# Designing a nanobody against an IRF tryptophan pentad repeat protein

The target is an IRF tryptophan pentad repeat domain-containing protein from Aspidochirotida, possibly a single domain of it: MSEETNTLHNGSQRLRPWLVNLINEGNIKGLVWMNAEKNMFKIPLKLAGKQDYDPEEDSKIFKRWSENTGKYKVGVNPEEPAVWKTRLRTALNKLPDIQEVTDKTMLDIPEPYRVYRLLPKTGEPNSLKP

The starting binder is a 124-residue nanobody: DVQLVESGGGLVQPGGSLRLSCAYSGSGYEIYDMDWYRQAPGKERELVAGIIFLSGRYADSTNYADSVKGRFTISRDSAKNTVYLQMNSLKPEDTAVYYCNAEVARGDYLGDYWGQGTQVTVSS

Predicted complex (target, then binder):
Amino acid sequence: MSEETNTLHNGSQRLRPWLVNLINEGNIKGLVWMNAEKNMFKIPLKLAGKQDYDPEEDSKIFKRWSENTGKYKVGVNPEEPAVWKTRLRTALNKLPDIQEVTDKTMLDIPEPYRVYRLLPKTGEPNSLKP
Amino acid sequence: DVQLVESGGGLVQPGGSLRLSCAYSGSGYEIYDMDWYRQAPGKERELVAGIIFLSGRYADSTNYADSVKGRFTISRDSAKNTVYLQMNSLKPEDTAVYYCNAEVARGDYLGDYWGQGTQVTVSS
Repeated sequence: MSEETNTLHNGSQRLRPWLVNLINEGNIKGLVWMNAEKNMFKIPLKLAGKQDYDPEEDSKIFKRWSENTGKYKVGVNPEEPAVWKTRLRTALNKLPDIQEVTDKTMLDIPEPYRVYRLLPKTGEPNSLKP
Repeated sequence: DVQLVESGGGLVQPGGSLRLSCAYSGSGYEIYDMDWYRQAPGKERELVAGIIFLSGRYADSTNYADSVKGRFTISRDSAKNTVYLQMNSLKPEDTAVYYCNAEVARGDYLGDYWGQGTQVTVSS
């Protein structure tokens, strides 16, 4: 591209590598691998209104994604855990190589969570052939 | 590729209004989140307003920086492939270049595109 009326991708960290690193750090309660192969994990989903909800701990992954993408900055943007959660869930739902495992997801329990599987990256279907 | 074209900037007096538009186009990508950022000279770029595209029975999710809440409104018209920022009760501190940003998905790729920016100047 010799001229540019559009910007290039800005260097926002891709969701899958970011998430894998975050799970491996082990610093977010409930965000853990479920197997030795590290291809299945839980995302904690405790919501405001549950007994013993801790806003700092229970919104932490959603906040971290909004910080990572530059959409939450202390002193600039309001604290909006529901928006943060919607942002991460919407992004996860767009990736074909990260899929919810609905039969292992547990929502009607005191510590609810969703389970996801990382598939081998197949990316775009046969994009090199056409 | 995704293309973003901002328009609607200009010079306006304090208390005035402007409506910014971000027209988007392109194929092979799914846009799911669009934002307006602004950057004043010597300052870091900051998120001003965002809109997360939702479907089915859910309305789009909007969010705003504290400094503009109640004065600015983000909206979209999907038939026109355009996101708007209605800016009311403008103040000199709103002076900045305003950039449209779109989060996109294609296959296992998530990334974003930026427009070139449009200048907003609020001055007596």

The target site combines helical residues, including Leu15, Thr86, Arg87, Thr90, Ala91 and Lys94, with loop residues such as Arg14, Lys71, Val76, Leu95, Pro96 and Lys121. Numbering is sequential along each chain, not by an antibody scheme.

All structures and binding effects here are computed, not measured. Each trial changes the template, meaning the best design so far, and is compared with it.

## Trial 1: D108E

Q: What happens when the binder's Asp108, in CDR3, becomes glutamate?

A: Predicted affinity is about the same. Asp108 forms a salt bridge with the target's Lys121, whereas Glu108 lies against Pro96 and hydrogen-bonds to Thr122. Both sit near the like-charged Asp97. The exchanged contacts seem to balance, and the template stays.

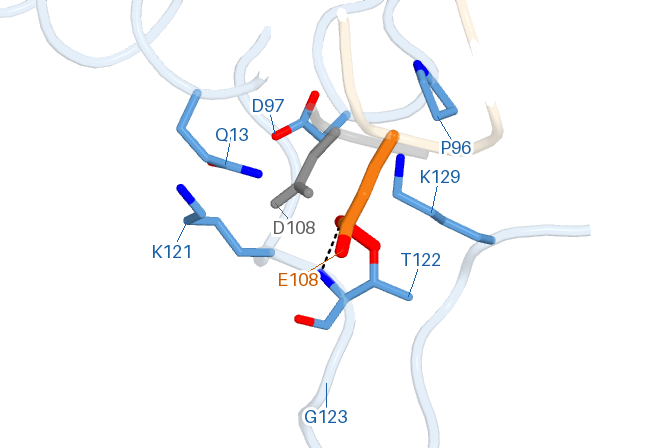
D108E near the target's Pro96, Asp97, Lys121 and Thr122, with the old side chain gray, the new one orange and target residues blue. Throughout, dashed lines are the polar contacts of just the one model drawn; the text counts only contacts that most of the models share.

## Trial 2: D33G

Q: How does glycine fare in place of the binder's Asp33, in CDR1?

A: It is expected to reduce affinity. Asp33 pairs with the target's Lys71 and Arg87, while glycine makes no lasting contact. The binder's Glu103 switches from Lys71 to Arg87 amid other rearrangements, but these apparently cannot make up for the missing carboxylate. Asp33 is kept.

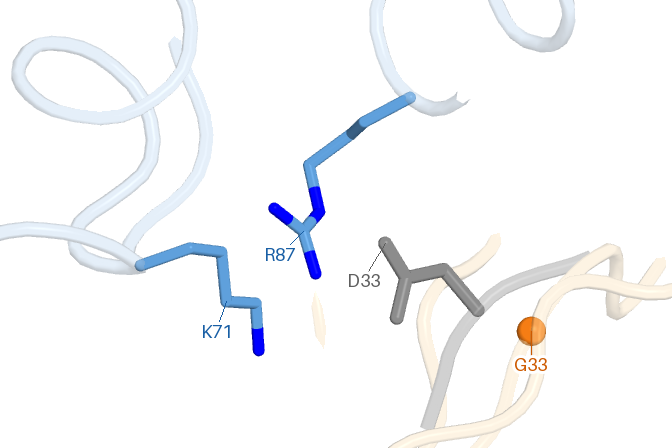
D33G with the target's Lys71 and Arg87.

## Trial 3: Y32H

Q: What follows from replacing the binder's Tyr32, in CDR1, with histidine?

A: A large predicted loss. Tyr32 rests on the target's Thr90, Ala91 and Lys94, and the histidine variant has no reliably modelled pose. A smaller, more polar ring may cover this helical patch poorly. The template is unchanged.

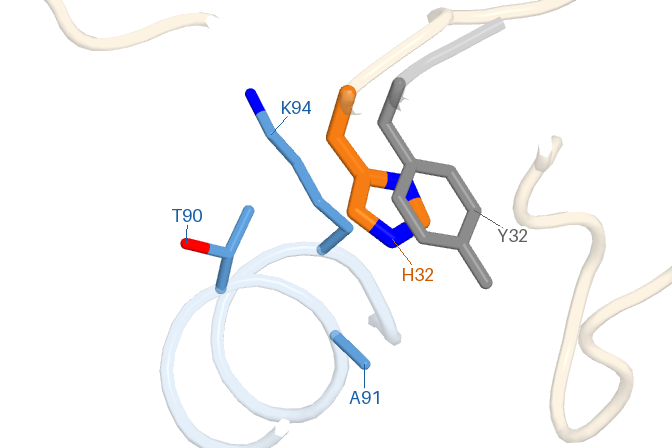
Y32H with the target's Thr90, Ala91 and Lys94.

## Trial 4: Y113G

Q: What is the effect of reducing the binder's Tyr113, in CDR3, to glycine?

A: Little change in affinity is predicted. Tyr113 only grazes the target's Thr7, so its ring probably contributes little. A backbone hydrogen bond from the binder's Leu4 to the target's Asn6 also disappears, without evident cost. The replacement is not adopted.

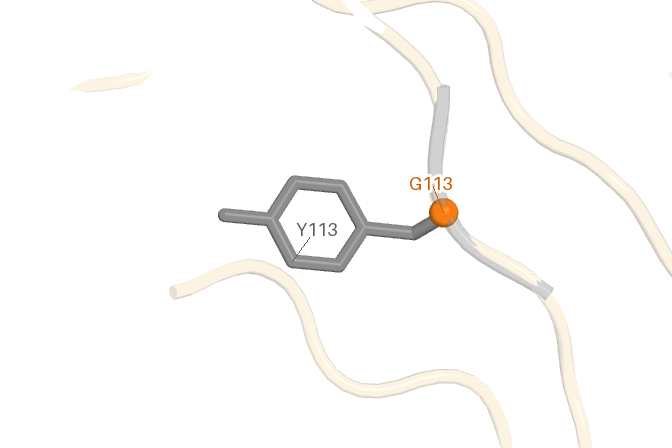
Y113G, with the old binder laid onto the new pose and no target residue close enough to draw.

## Trial 5: E103D/G111D

Q: What if the binder's Glu103 and Gly111, both in CDR3, become aspartate?

A: The pair is expected to enhance affinity. Asp103 retains the salt bridge to the target's Lys71, though it no longer packs against it. Gly111 brushes the target's His9, and Asp111 brushes Arg14. Extra negative charge may suit this basic surface, but neither replacement can be credited alone. Both enter the template.

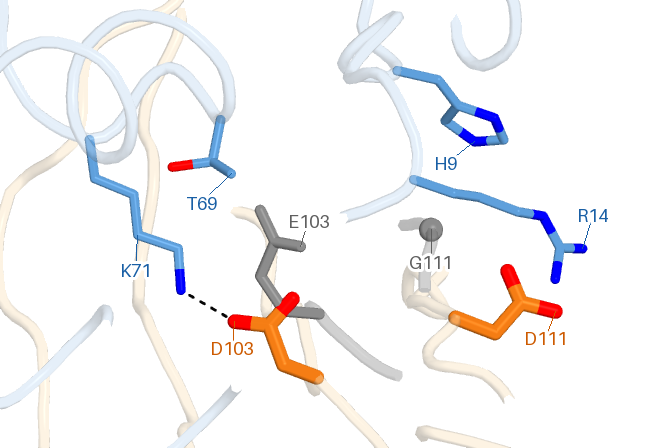
E103D/G111D with the target's His9, Arg14, Thr69 and Lys71.

## Trial 6: Y109E

Q: How does the design respond to glutamate in place of its CDR3 residue Tyr109?

A: With a predicted gain. Tyr109 lies against the target's Arg14, whereas Glu109 makes only glancing contact with Leu95, and the binder's Asp33 loses its salt bridge to Arg87. These contacts do not explain the gain, though general attraction to the basic site might. Y109E is carried forward.

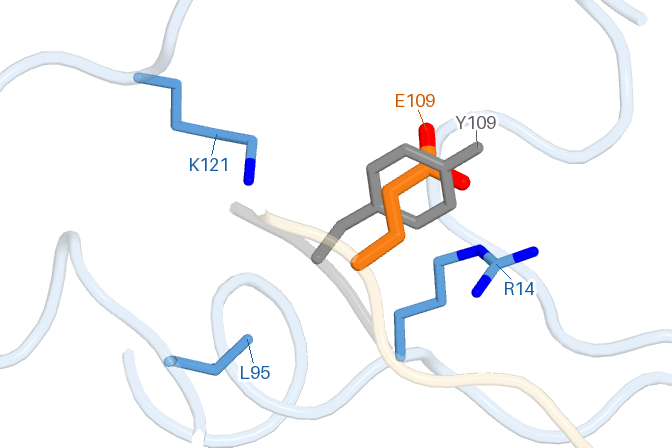
Y109E with the target's Arg14, Leu95 and Lys121.

## Trial 7: D33E

Q: What comes of lengthening the binder's Asp33, in CDR1, to glutamate?

A: Affinity is expected to rise. In the template, Asp33 pairs only with the target's Lys71. Glu33 forms salt bridges with Lys71 and Arg87 and packs against both, although the binder's Asn63 gives up a hydrogen bond to Arg87. The extra methylene probably helps the carboxylate reach both partners, consistent with the predicted loss for glycine. Glu33 joins the template.

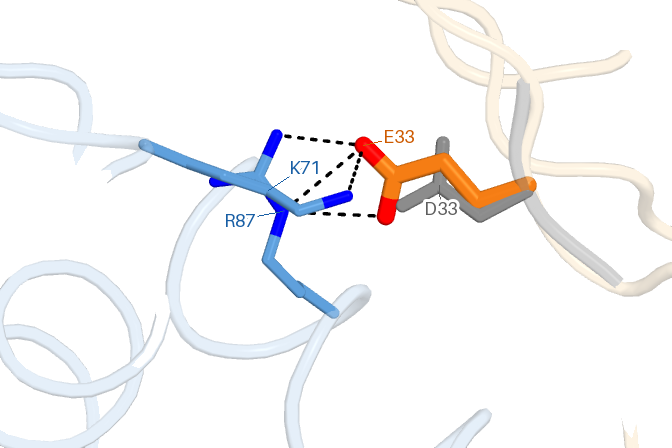
D33E with the target's Lys71 and Arg87.

## Trial 8: E30D/Y32F

Q: What happens when the binder's Glu30 becomes aspartate and Tyr32 phenylalanine, both in CDR1?

A: The predicted effect is neutral. Asp30 preserves the salt bridge to the target's Lys94, and Phe32 covers Thr90, Ala91 and Lys94 as tyrosine does. Elsewhere, the binder's Asp108 trades a hydrogen bond to Thr122 for a salt bridge to Lys121. Neither replacement is kept.

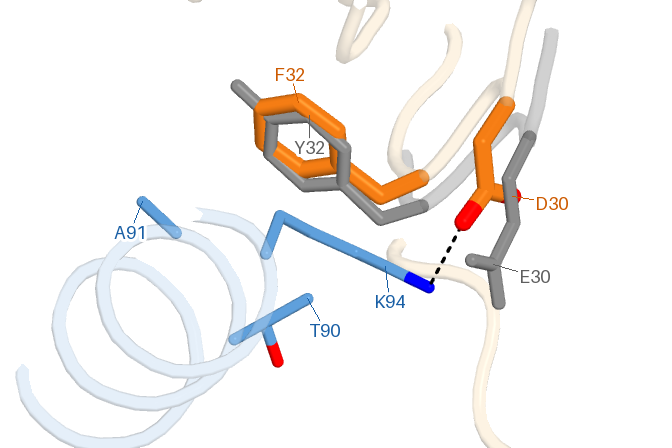
E30D/Y32F with the target's Thr90, Ala91 and Lys94.

## Trial 9: E30D

Q: What does the CDR1 replacement E30D do alone?

A: It leaves predicted affinity essentially unchanged. Either acid packs against the target's Lys94 and pairs with its charge, perhaps because a flexible lysine can accommodate both lengths. The template keeps Glu30.

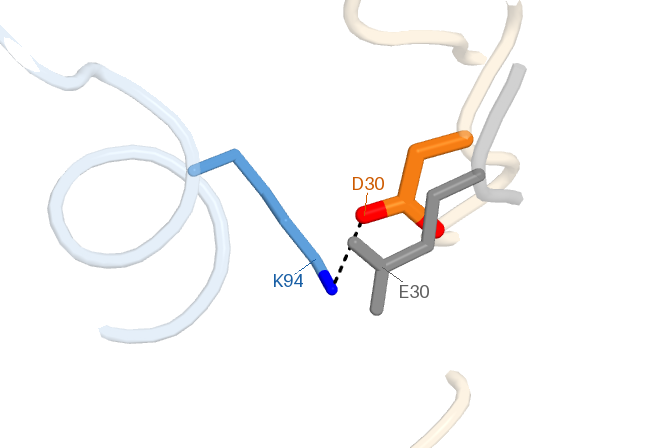
E30D with the target's Lys94.

## Trial 10: I52S/D103Y

Q: What results from serine at the binder's Ile52, in CDR2, together with tyrosine at Asp103, in CDR3?

A: The combination is expected to reduce affinity sharply. In the template, Ile52 packs against the target's Thr86, Arg87 and Thr90, and Asp103 pairs with Lys71. The variant binds in a different modelled pose, with Tyr103 on the patch Ile52 occupied and Ser52 hydrogen-bonded to Arg89. Losing the hydrophobic side chain, the charge or both could be responsible. The template stays.

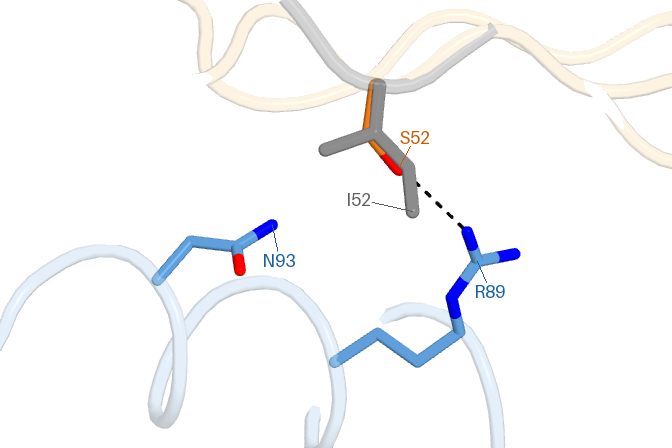
I52S with the target's Arg89 and Asn93, the old binder laid onto the new pose.

## Trial 11: Y32K

Q: How does lysine perform in place of the binder's Tyr32, in CDR1?

A: The predicted loss is large, and no dependable pose emerges. Lysine lacks the flat ring that covers the target's Thr90, Ala91 and Lys94, and its charge would probably repel Lys94. Like histidine, it may be too polar for this patch. Tyr32 remains.

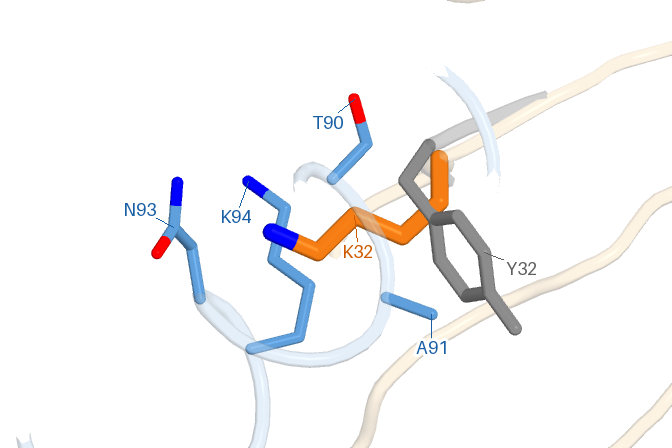
Y32K with the target's Thr90, Ala91, Asn93 and Lys94, the variant laid onto the earlier design's pose.

## Trial 12: Y32F

Q: What does the CDR1 replacement Y32F do alone?

A: No appreciable change in affinity is expected. Phe32 meets the target's Thr90, Ala91 and Lys94 just as tyrosine does. Set beside histidine and lysine, this suggests that the six-membered aromatic ring matters and the hydroxyl is dispensable. The template is retained.

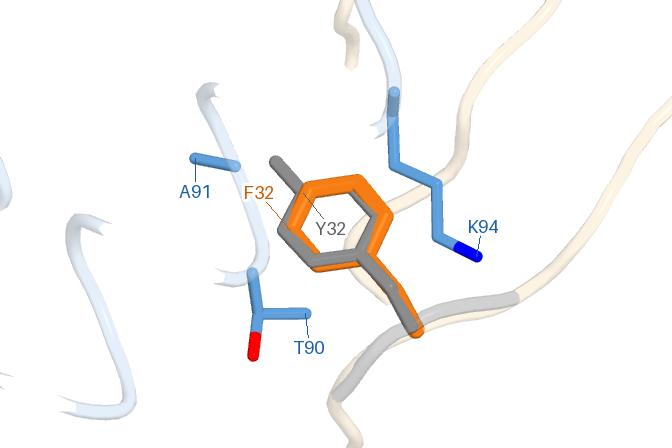
Y32F with the target's Thr90, Ala91 and Lys94.

## Trial 13: I52Y

Q: What if the binder's Ile52, in CDR2, becomes tyrosine?

A: Predicted affinity falls steeply. Ile52 fits against the target's Thr86, Arg87 and Thr90, but with tyrosine the complex cannot be modelled with confidence. The spot may need a compact hydrophobic side chain, which neither tyrosine nor serine provides, although serine appears only alongside another replacement. Ile52 stays.

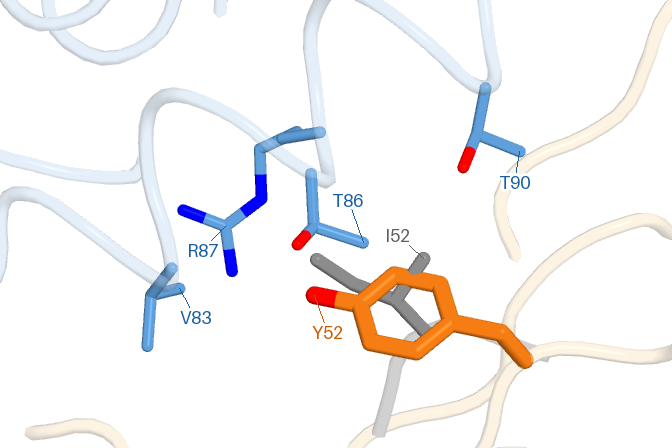
I52Y with the target's Val83, Thr86, Arg87 and Thr90.

## Trial 14: G107A

Q: What is the effect of alanine at the binder's Gly107, in CDR3?

A: Neither a gain nor a loss is predicted. Both residues merely skim the target's Pro96, so the added methyl group seems to find little to pack against. The replacement is set aside.

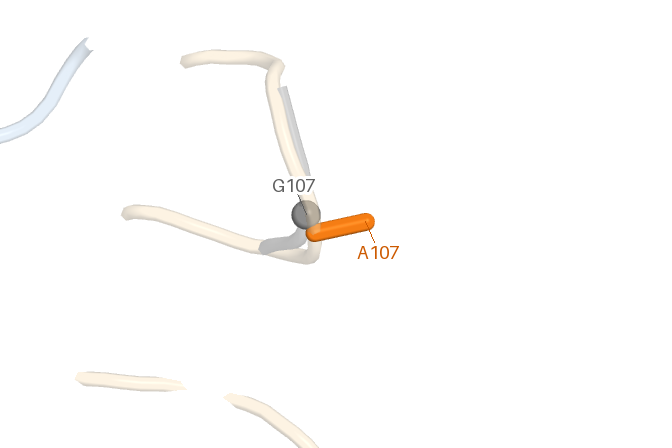
G107A, with no target residue close enough to draw.

## Trial 15: D108N

Q: What follows when the binder's Asp108, in CDR3, becomes asparagine?

A: Affinity is expected to hold steady. In this template, Asp108 touches the target's Pro96 and hydrogen-bonds with Lys121 and Thr122. Asn108 stays on Pro96 but bonds to the backbone of Asp97 instead, and the binder's Asp66 loses its backbone bond to Val76. Together with D108E, this suggests that position 108 can find alternative partners and needs no charge. Asp108 is kept.

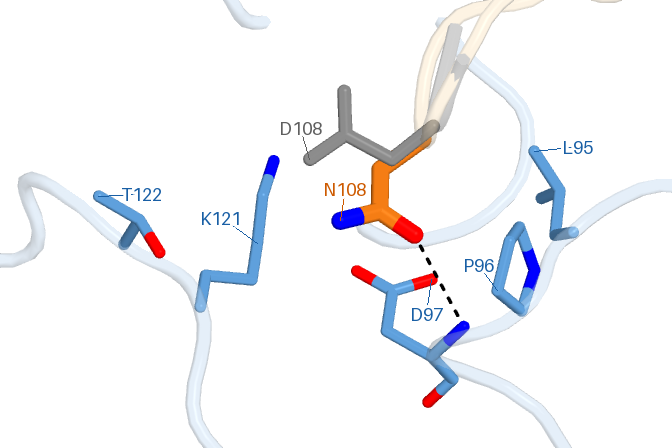
D108N with the target's Pro96, Asp97, Lys121 and Thr122.

## Trial 16: L110W

Q: How does tryptophan fare in place of the binder's Leu110, in CDR3?

A: It brings a large predicted loss. Leu110 nestles among the target's Leu15, Ala91 and Leu95. Trp110 keeps the backbone hydrogen bond to Arg14 but lies against Leu8, Trp65 and Thr69 instead, and the binder's Glu33 loses its salt bridge to Lys71. The indole is probably too bulky for leucine's niche and disturbs the wider interface. The template stands.

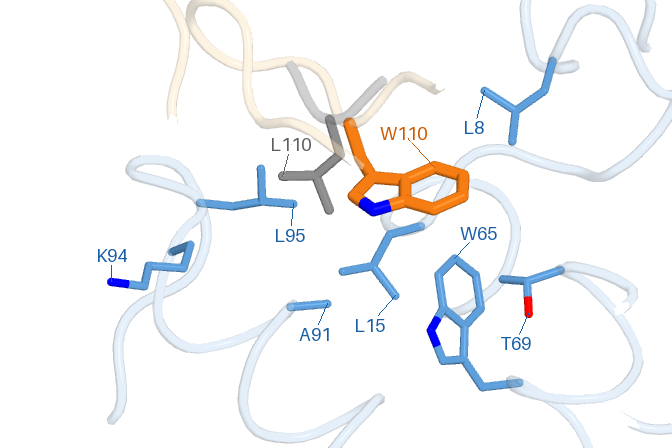
L110W with the target's Leu8, Leu15, Trp65, Thr69, Ala91 and Leu95.

## The final design

The best design comes from trial 7 and carries D33E/E103D/Y109E/G111D: DVQLVESGGGLVQPGGSLRLSCAYSGSGYEIYEMDWYRQAPGKERELVAGIIFLSGRYADSTNYADSVKGRFTISRDSAKNTVYLQMNSLKPEDTAVYYCNADVARGDELDDYWGQGTQVTVSS

It shows a large predicted gain over the start, and its interface is modelled with confidence. In this complex, the binder's Glu109 forms salt bridges with the target's Arg14 and Lys121, which are not seen when it is first introduced.

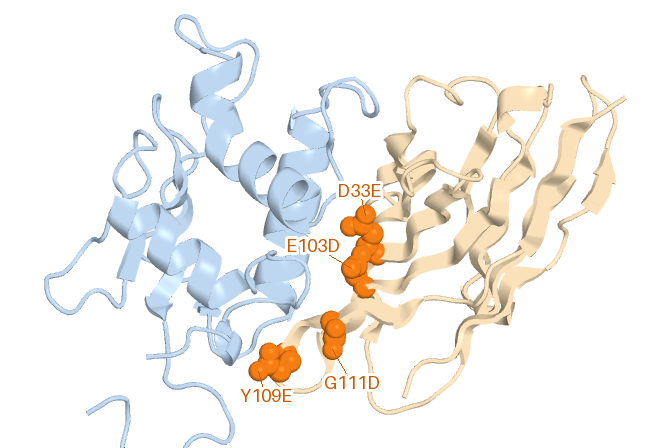
The whole final complex, with the target pale blue, the binder pale orange and side chains that differ from the start as orange spheres.

## What this target wants from a binder

The predictions favor acidic side chains facing the target's basic residues. Glutamate at binder position 33 reaches both Lys71 and Arg87, Asp35 and Asp103 also pair with Lys71, and Glu109 meets Arg14 and Lys121. Either acid at position 30 serves for Lys94. Asp111 is favored only as part of a pair with Asp103.

They also favor well-fitted hydrophobic side chains: tyrosine or phenylalanine at 32 over Thr90, Ala91 and Lys94, isoleucine at 52 against Thr86, Arg87 and Thr90, and leucine at 110 among Leu15, Ala91 and Leu95. Positions 107, 108 and 113 tolerate the replacements tried, without predicted benefit.

The changes to avoid, by these predictions, are removing the acid at 33, placing histidine or lysine at 32, putting a bulky aromatic at 52 or 110, and combining Ser52 with Tyr103.